The site on this target sets two chemical demands at once: greasy helical side chains that want to be buried, and a cluster of positive charges that wants acidic or polar partners. The target is the small ribosomal subunit protein uS7 domain-containing protein from leotiomyceta, possibly one domain of it. The binder is a minibinder of 76 residues. Every structure and every verdict below is computed, and no experiment stands behind them.

Target sequence: MKHGKKSVAQRVGSLVLSFCVTCYAWDNMSYVLNHLRTASPPTPNPSKPLLPGTPPPSHLPLNPILYLTTAIDSVAPLLRISSQKGAAGGGASLQIPVPLSVRQRRRQAIKWILDSASKKQSRGSGRGIFAQKFAEEIISVVEGRSTVWERRALVHKTGTSARANLSFYSKKRK

Starting binder sequence: GDDERILEAATEYAKQLIELLADDDDDDDDDDKEDDKEMIKYFAKLLPKMAKKGKGNEKEIEEAFGIFAFLFFTFV

Predicted structure:
């Protein structure tokens, strides 16, 4: 909602743009929500677990916003990999795992989901084409079929390996 | 043709996203500010790619813009 403060004149202009964007966003999102509400309940994959506290799969279509939230937060990576120059003292770079905040995790998940949805083949014509592709990607995430899970797994695997590098560093620094 | 109109619409939506970020200049968290800019720039690049992917539907670009805006304001 709020991300900063502006002069009164700037805020009035931004409010008009935000209102138009919000109305536009809801109009286009309604196709996604309707698809999620009317689709068969998802069948989660135990090897791609959803967040703790997620309601039973039969309940997700009844609350499409929760469906979206579940998909985004479940597939979000917990860390990113940072290359740290000079950490070894000789100009060598080391991969360092960096934990992500909730907002950072959500940003990454949304980028990955949108990228994946944009690659799906369009079906039909007129309205609802991208909304259908996006809704299908959300369902794929919840069912563990989305390639986004593979991207998440790679980041976590790299992060696990990078943690071992920190142990090597701690020994050297002492 | 239709391809040119679709690409023009995608470019205009991308400009609107970038302008929205520029108007939010008093955010004190530099990491969040840079992350928001990167995310918006990512999506601004995605829209034209969807338009060039073949004879894309102008409504499809419109839908992607609206869905991104919803996700950004709701979750970010």
């Amino acid at each position: 909602m709020k991300h900063g403060k502006k002069s009164v004149a700037q805020r009035v202009g931004s409010l008009v743009l935000s209102f138009c964007v919000t109305c536009y966003a809801w109009d286009n999102m309604s196709y996604v929500l309707n698809h999620l509400r009317t689709a068969s309940p998802p069948t989660p994959n135990p090897s791609k677990p959803l967040l703790p506290g997620t309601p039973p799969p039969s309940h997700l279509p009844l609350n499409p916003i929760l469906y979206l939230t579940t998909a985004i937060d479940s597939v979000a990576p917990l860390l990113r990999i940072s290359s740290q120059k000079g950490a070894a003292g000789g100009g060598a770079s080391l991969q360092i795992p960096v934990p992500l905040s909730v907002r950072q995790r959500r940003r990454q998940a949304i980028k990955w989901i949108l990228d994946s949805a944009s690659k799906k083949q369009s079906r039909g014509s007129g309205r609802g084409i991208f909304a259908q592709k996006f809704a299908e990607e959300i369902i794929s995430v919840v069912e563990g079929r989305s390639t986004v899970w593979e991207r998440r797994a790679l980041v976590h695997k790299t992060g696990t390996s990078a943690r071992a590098n920190l142990s090597f560093y701690s020994k050297k620094r002492k | 043709g239709d391809d040119e109109r679709i690409l023009e619409a995608a470019t205009e939506y991308a400009k609107q996203l970038i302008e929205l970020l520029a108007d939010d200049d008093d955010d004190d968290d530099d990491d969040d500010k840079e992350d928001d800019k990167e995310m918006i720039k990512y999506f601004a690049k995605l829209l034209p790619k969807m338009a060039k992917k073949g004879k894309g539907n102008e409504k499809e670009i419109e839908e992607a813009f609206g869905i991104f805006a919803f996700l950004f304001f709701t979750f970010v």

In the starting model, helix 2 of the binder sets Asp32, Asp35 and Asp36 near target Arg103 and Arg107, then runs Met39, Tyr42, Phe43 and Leu46 past target Lys111 and Leu114. Helix 3 brings Glu60 and Glu63 to the target's Ser122–Lys133 stretch, and Phe65, Ile67, Phe70 and Leu71 to its hydrophobic helices. Each candidate below changes the incumbent, the best design so far.

### D23G/E38M/E63I

Problem: Three acidic residues become uncharged, one on each binder helix. Is the candidate predicted to give the target a stronger partner than the incumbent?

Solution: No, a far weaker one is predicted, and the incumbent stays. Asp23 has no steady partner in the incumbent and Glu38 only grazes target Lys111. Glu63 does much more: it packs against target Asn28, Gly128 and Phe130 and hydrogen-bonds to the backbone of residues 128 to 131. The candidate's pose is too uncertain to read new contacts. A likely factor is that isoleucine's hydrocarbon side chain cannot replace those hydrogen bonds, though the three mutations are not separated.

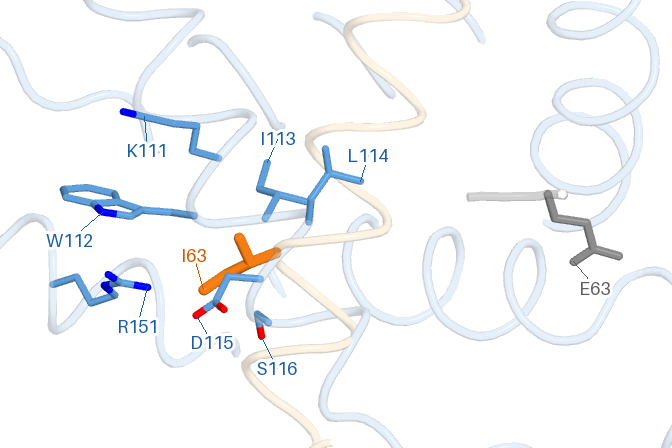
Close-up of E63I laid onto the earlier design's pose, with the old side chain gray, the new one orange and target residues, including Lys111, Leu114 and Asp115, blue. In every panel, a dashed line is a polar contact in that particular model; the text counts only contacts that most of the models share.

### A64S/F65L

Problem: Two neighbours on helix 3 change, one gaining a hydroxyl and the other losing its aromatic ring. What consequence is expected for binding to the target?

Solution: Binding is predicted to become weaker, so the incumbent stays. Ser64 still packs against target Phe130, as Ala64 does. Leu65 loses the contact Phe65 makes with target Tyr24, and the unchanged binder residue Phe43 also lets go of target Leu114. The loss of an aromatic partner for Tyr24 may explain the drop, but the pair is tested only together.

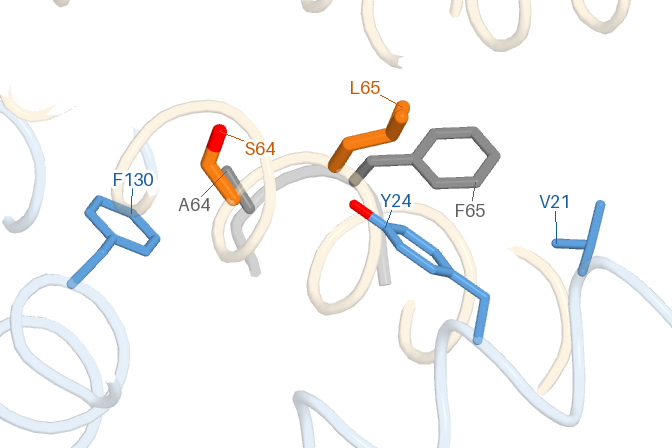
Close-up of A64S and F65L with target residues Val21, Tyr24 and Phe130.

### Y13W/D26K

Problem: On helix 1 a tyrosine becomes a larger aromatic, while in the following loop an acid becomes a base. How does predicted binding shift, if at all?

Solution: It hardly shifts; the prediction is about level, and the incumbent stays. Tyr13 packs against and hydrogen-bonds to target Tyr24, whereas Trp13 packs on target Val21 instead. Residue 26 has no steady partner before or after. Elsewhere, binder Asp32 gains a salt bridge with target Lys5, while Tyr42 loses its hydrogen bond to target Asp115. These gains and losses may roughly cancel.

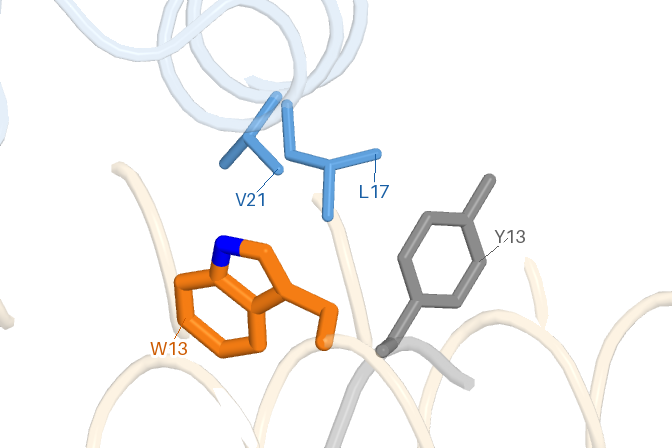
Close-up of Y13W, with the old binder laid onto the new pose, and target residues Leu17 and Val21.

### K53L/L71Y

Problem: A charged residue near the end of helix 2 turns greasy, and a greasy one on helix 3 gains a ring and a hydroxyl. Are these mutations expected to favour binding or disfavour it?

Solution: They disfavour it strongly in the prediction, and the incumbent stays. Lys53 hydrogen-bonds to the backbone of target Ser118 and Lys119, and Leu71 packs among target Ile110, Leu114 and Phe134. The model does not settle on a dependable pose for the candidate, so the new contacts are unknown. One possible reason is that the bulkier, more polar tyrosine suits this hydrophobic spot poorly; the data do not separate it from K53L.

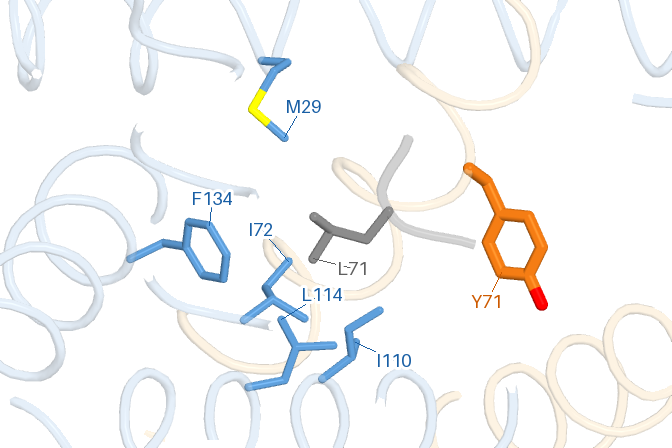
Close-up of L71Y laid onto the earlier design's pose, with target residues Met29, Ile72, Ile110, Leu114 and Phe134.

### E60R/F70I/F75I

Problem: Helix 3 has one charge reversed and one phenylalanine trimmed to isoleucine, and the tail loses a phenylalanine in the same way. Does the model expect a stronger partner for the target than the incumbent?

Solution: No, it expects a far weaker one, and the incumbent stays. Glu60 forms a salt bridge with target Lys133, a hydrogen bond to Ser122 and packing against Ile129 and Phe130. Phe70 packs on target Ala25, Met29 and Ile65, and Phe75 on Thr69, Ile72 and Arg106. No reliable pose shows what replaces them. Arginine facing Lys133 would probably repel it, but the two lost rings may matter as well.

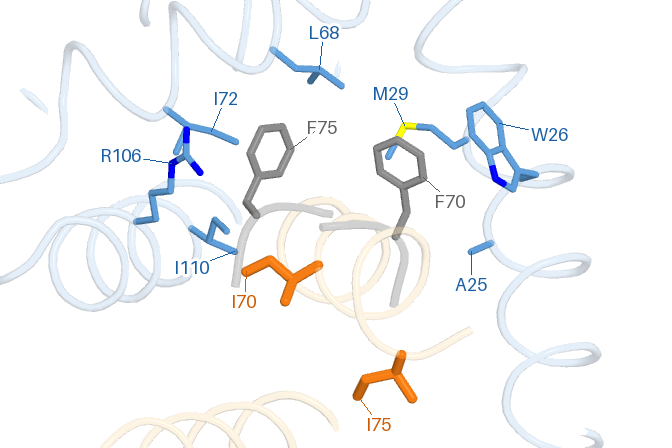
Close-up of F70I and F75I laid onto the earlier design's pose, with target residues including Ala25, Met29, Ile72, Arg106 and Ile110.

### D35N/E60G

Problem: An acid on helix 2 becomes its neutral amide, and an acid on helix 3 loses its side chain altogether. What consequence is predicted for binding?

Solution: Binding is predicted to become much weaker, and the incumbent stays. Asn35 still packs on target Arg107 but loses the salt bridge there and the hydrogen bond to Gln104. Gly60 keeps only a slight touch on Phe130, giving up Ser122, Ile129 and Lys133. The removal of two negative charges from a positively charged site is a plausible cause, with the share of each mutation unknown.

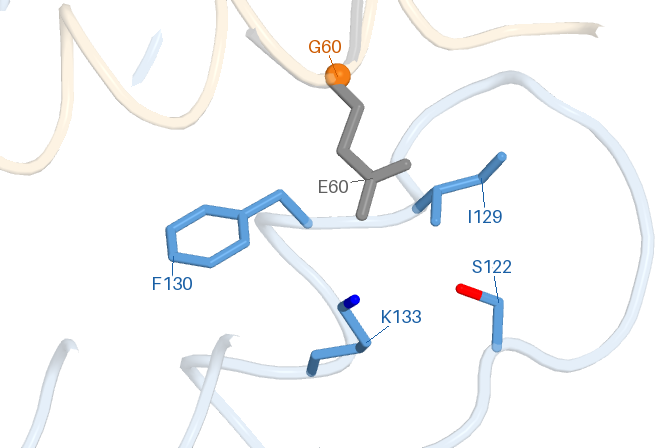
Close-up of E60G with target residues Ser122, Ile129, Phe130 and Lys133.

### Y42Q/G66I

Problem: Helix 2 swaps an aromatic residue for a polar, flexible one, and helix 3 swaps its smallest residue for a branched one. Which way, if any, does predicted binding move?

Solution: It moves sharply downward, and the incumbent stays. Tyr42 packs on target Lys111, hydrogen-bonds to that residue's backbone and also hydrogen-bonds to Asp115. Gly66 lies lightly against Tyr24, Ala25 and Asn28. The candidate's pose is not trustworthy enough to list new contacts. Glutamine's lack of an aromatic face for Lys111 may contribute, as may the added bulk at 66.

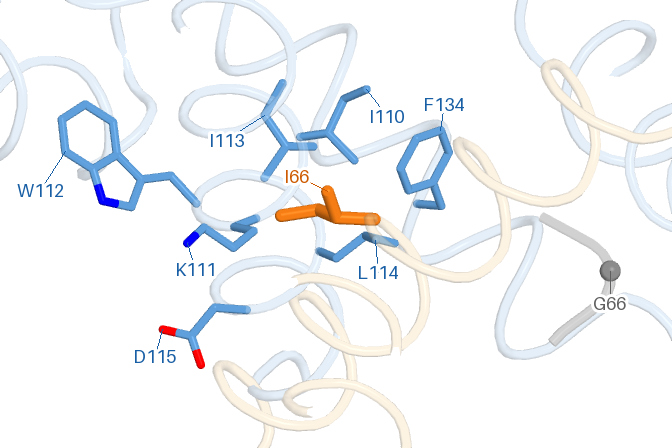
Close-up of G66I laid onto the earlier design's pose, with target residues including Ile110, Lys111, Leu114 and Phe134.

### E63D/F65L/F70L

Problem: Three helix 3 side chains shrink, one keeping its charge and two losing their rings. Is this expected to favour binding or disfavour it?

Solution: It disfavours binding by a wide margin in the prediction, and the incumbent stays. Asp63 keeps most of the contacts of Glu63 but loses the hydrogen bond to the backbone of target Ala131, while its own backbone gains one to Asn28. Leu65 trades Tyr24 for Val21, and Leu70 no longer reaches Ile65. The whole pose shifts too. Smaller side chains probably fill this surface less well, though no single mutation can be blamed.

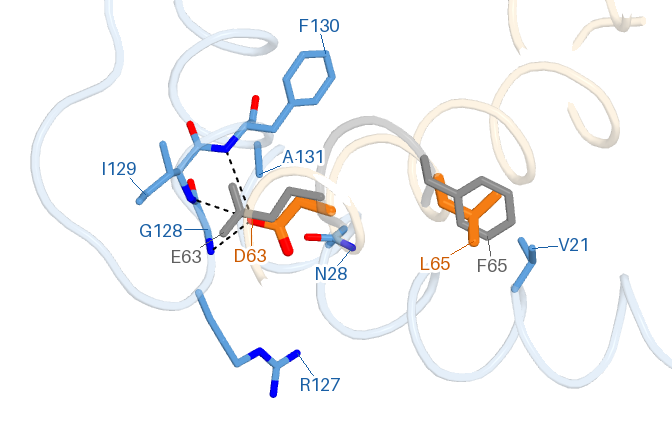
Close-up of E63D and F65L with target residues including Val21, Asn28, Gly128, Phe130 and Ala131.

### L20M/K53Y

Problem: One greasy residue on helix 1 replaces another, and a lysine on helix 2 becomes tyrosine. Does the target get a stronger predicted partner than the incumbent?

Solution: No, roughly an equivalent one, and the incumbent stays. Met20 gains just a faint touch on target Leu17. Tyr53 has no steady contact, so the hydrogen bonds from Lys53 to the backbone of Ser118 and Lys119 disappear. The pose also shifts. That the prediction holds level suggests those lysine contacts are not essential, although the contacts do not show what compensates.

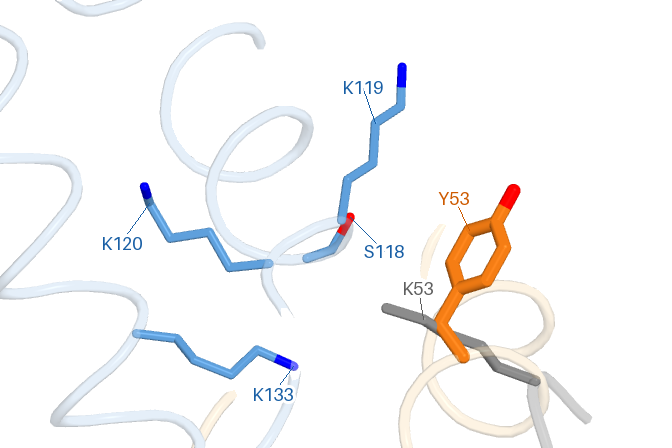
Close-up of K53Y with target residues Ser118, Lys119, Lys120 and Lys133.

### D24Q/D35Q

Problem: Two aspartates, on helices 1 and 2, become longer, neutral glutamines. What consequence do these mutations have for modelled binding?

Solution: Almost none; predicted binding is about unchanged, and the incumbent stays. Asp24 brushes target His3 and Lys6, and Gln24 loses even that. Gln35 gives up the salt bridge with Arg107 but hydrogen-bonds to both Gln104 and Arg107 and packs on both. Polar contacts appear able to stand in for the charge at position 35.

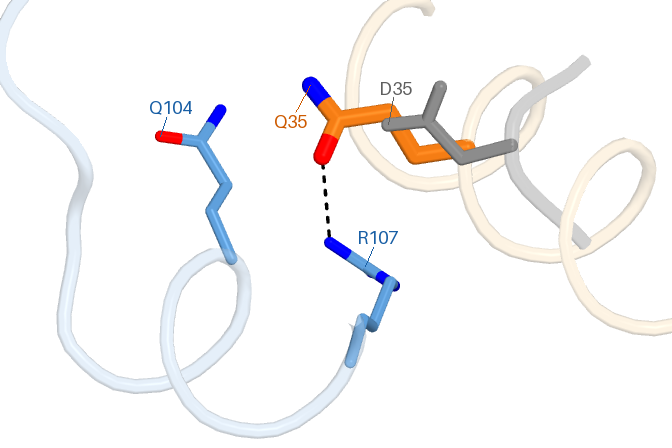
Close-up of D35Q with target residues Gln104 and Arg107.

### K59N/E60H/E63L

Problem: Three charged residues at the start of helix 3 change together, to an amide, an imidazole and a hydrocarbon. How is binding predicted to shift, if it does?

Solution: It shifts far downward, and the incumbent stays. Lys59 packs on target Gly126 and Arg127, Glu60 pairs with Lys133 and Ser122, and Glu63 hydrogen-bonds to the backbone of residues 128 to 131. The new pose is too unsure to reveal replacements. Losing both acids beside a basic, polar stretch is a reasonable suspect, but the trio is not taken apart.

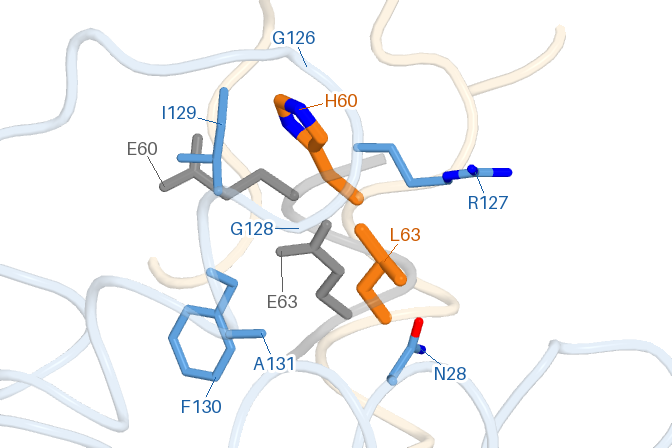
Close-up of E63L and E60H with target residues including Asn28, Gly128, Ile129, Phe130 and Ala131.

### M39F/Y42W

Problem: Helix 2 gains a ring at one position and a larger ring system one turn further on. Do these mutations favour predicted binding or disfavour it?

Solution: They favour it, and this candidate becomes the incumbent. Phe39 packs on the same target residues as Met39: Arg107, Ile110 and Lys111. Trp42 gives up both of Tyr42's hydrogen bonds, yet packs on Leu114 as well as Lys111. The backbone of binder Phe75 also gains a hydrogen bond to Arg106. Broader aromatic surface over greasy and cationic neighbours probably helps, with credit shared between the two.

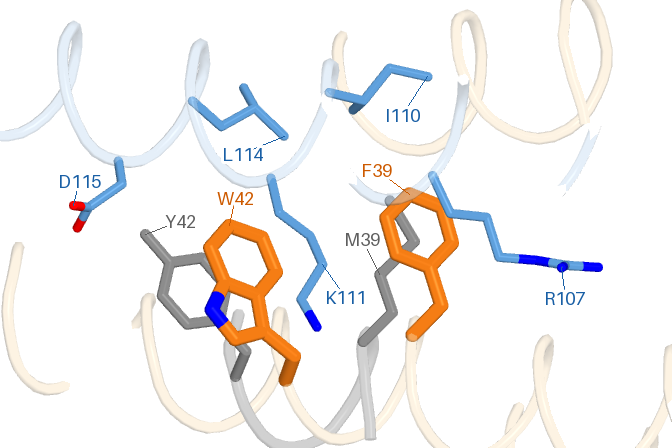
Close-up of M39F and Y42W with target residues Arg107, Ile110, Lys111, Leu114 and Asp115.

### L46F/E62M/V76Q

Problem: Starting from the Phe39/Trp42 design, helix 2 gains another ring, helix 3 exchanges an acid for methionine, and the final residue becomes polar. Is a stronger partner than the incumbent predicted?

Solution: Yes, a stronger one, and this candidate takes over as the incumbent. Phe46 packs on target Asp115 and Ser118 as well as Leu114, the only one Leu46 reaches. Met62 replaces Glu62's packing on Tyr24 with a backbone hydrogen bond to it. Gln76 makes only light contact with Arg103 and Arg107, losing Val76's backbone hydrogen bond to Arg103. Asp35 trades its salt bridge with Arg107 for a backbone hydrogen bond. The larger ring at 46 is the likeliest help, but it is not tested alone.

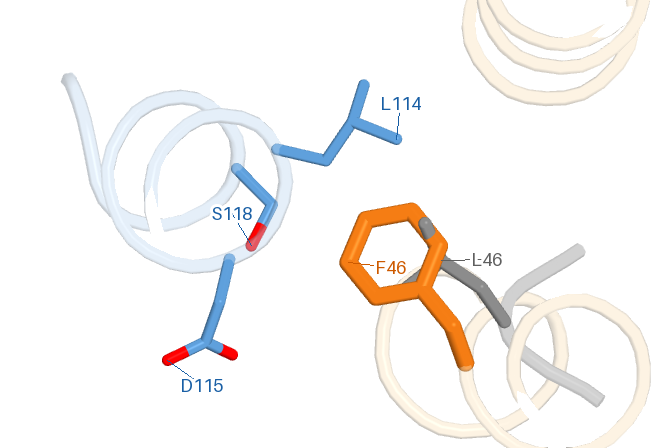
Close-up of L46F with target residues Leu114, Asp115 and Ser118.

### D35P/K53Q/I67W

Problem: Helix 2 receives a proline and a glutamine, while helix 3 exchanges isoleucine for the much larger tryptophan. What is the expected consequence for binding?

Solution: Binding is predicted to become far weaker, and the incumbent stays. Asp35 hydrogen-bonds to target Gln104, Lys53 makes only faint contact, and Ile67 packs among Met29, Val32, Phe130, Ala131 and Phe134. No dependable pose emerges for the candidate. Proline tends to disrupt a helix, which may be enough to upset the fit, but tryptophan's bulk could also be responsible.

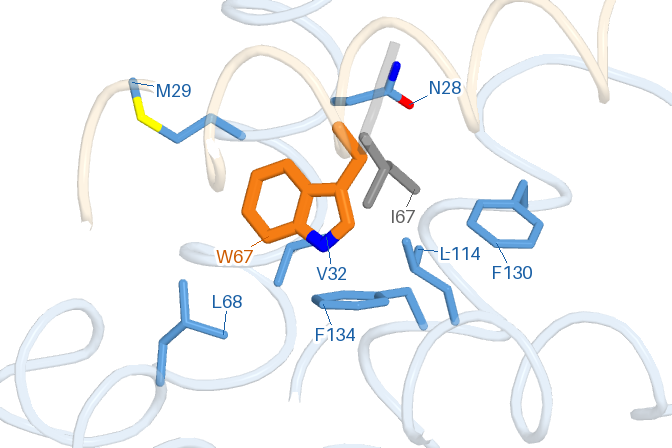
Close-up of I67W with target residues including Met29, Val32, Phe130 and Phe134.

### F73L/F75Y

Problem: Near the end of the chain, one phenylalanine loses its ring and another gains a hydroxyl. Does the model see binding shift?

Solution: Not noticeably; the prediction is about level, and the incumbent stays. Leu73 swaps a light touch on target Val21 for one on Thr22. Tyr75 keeps Phe75's packing on Thr69, Ile72, Arg106 and Ile110 and adds hydrogen bonds to Thr69, both side chain and backbone. Why those additions bring no predicted gain is not clear from the contacts.

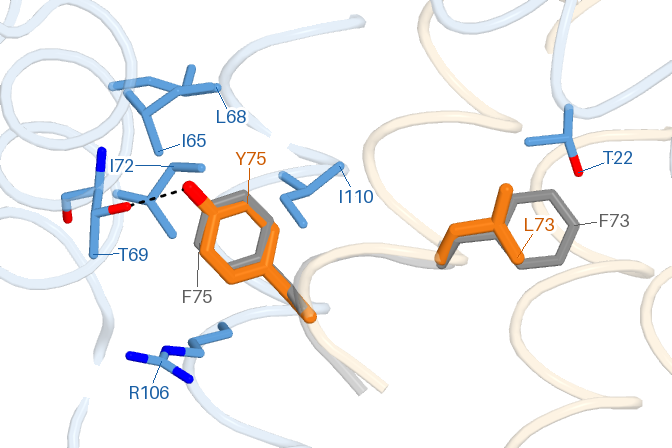
Close-up of F75Y and F73L with target residues including Thr22, Thr69, Ile72, Arg106 and Ile110.

### The best design

The overall best is the L46F/E62M/V76Q candidate, which also carries M39F/Y42W. It is predicted to bind far better than the starting design, with a confidently modelled interface.

Final binder sequence: GDDERILEAATEYAKQLIELLADDDDDDDDDDKEDDKEFIKWFAKFLPKMAKKGKGNEKEIMEAFGIFAFLFFTFQ

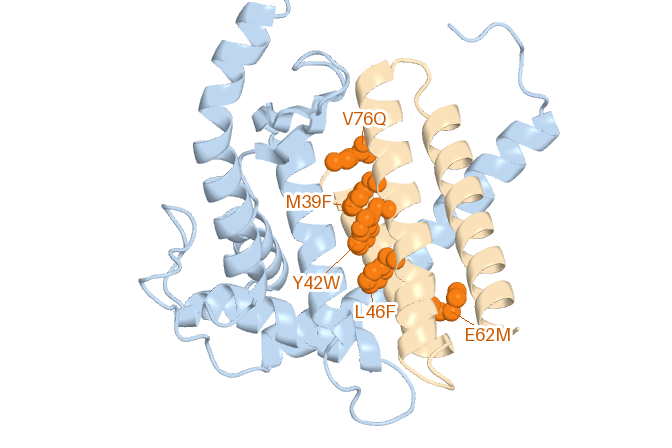
The whole final complex, with the target pale blue, the binder pale orange and the side chains that differ from the start as orange spheres.

### What this target wants

The predictions favor broad aromatic side chains at binder positions 39, 42 and 46, lying over target Arg107, Ile110, Lys111, Leu114 and Ser118. Both gains include such changes, though always in company. Glutamine at 42 appears only in a much weaker candidate.

Positions 60 and 63 look best as glutamate, facing target Ser122, Lys133 and the backbone of 128 to 131. Every replacement tried at either one, even aspartate at 63, falls in a far weaker combination, so the pattern is consistent but not isolated. Near Arg103 and Arg107, Asp32 and Asp36 supply negative charge and are never varied. Position 35 accepts glutamine, while proline there is best avoided.

On helix 3, phenylalanine at 65 and 70 and compact aliphatic residues at 67 and 71 suit the greasy surface around Tyr24, Met29 and Phe134; the alternatives tried all sit in weaker candidates. At 75 an aromatic ring seems useful, and tyrosine does as well as phenylalanine. Positions 13, 53 and 73 are more forgiving, since Trp13, Tyr53 and Leu73 each appear in a candidate that holds level. What the predictions disfavor most is stripping the acids from 60 and 63 or thinning out the aromatic packing.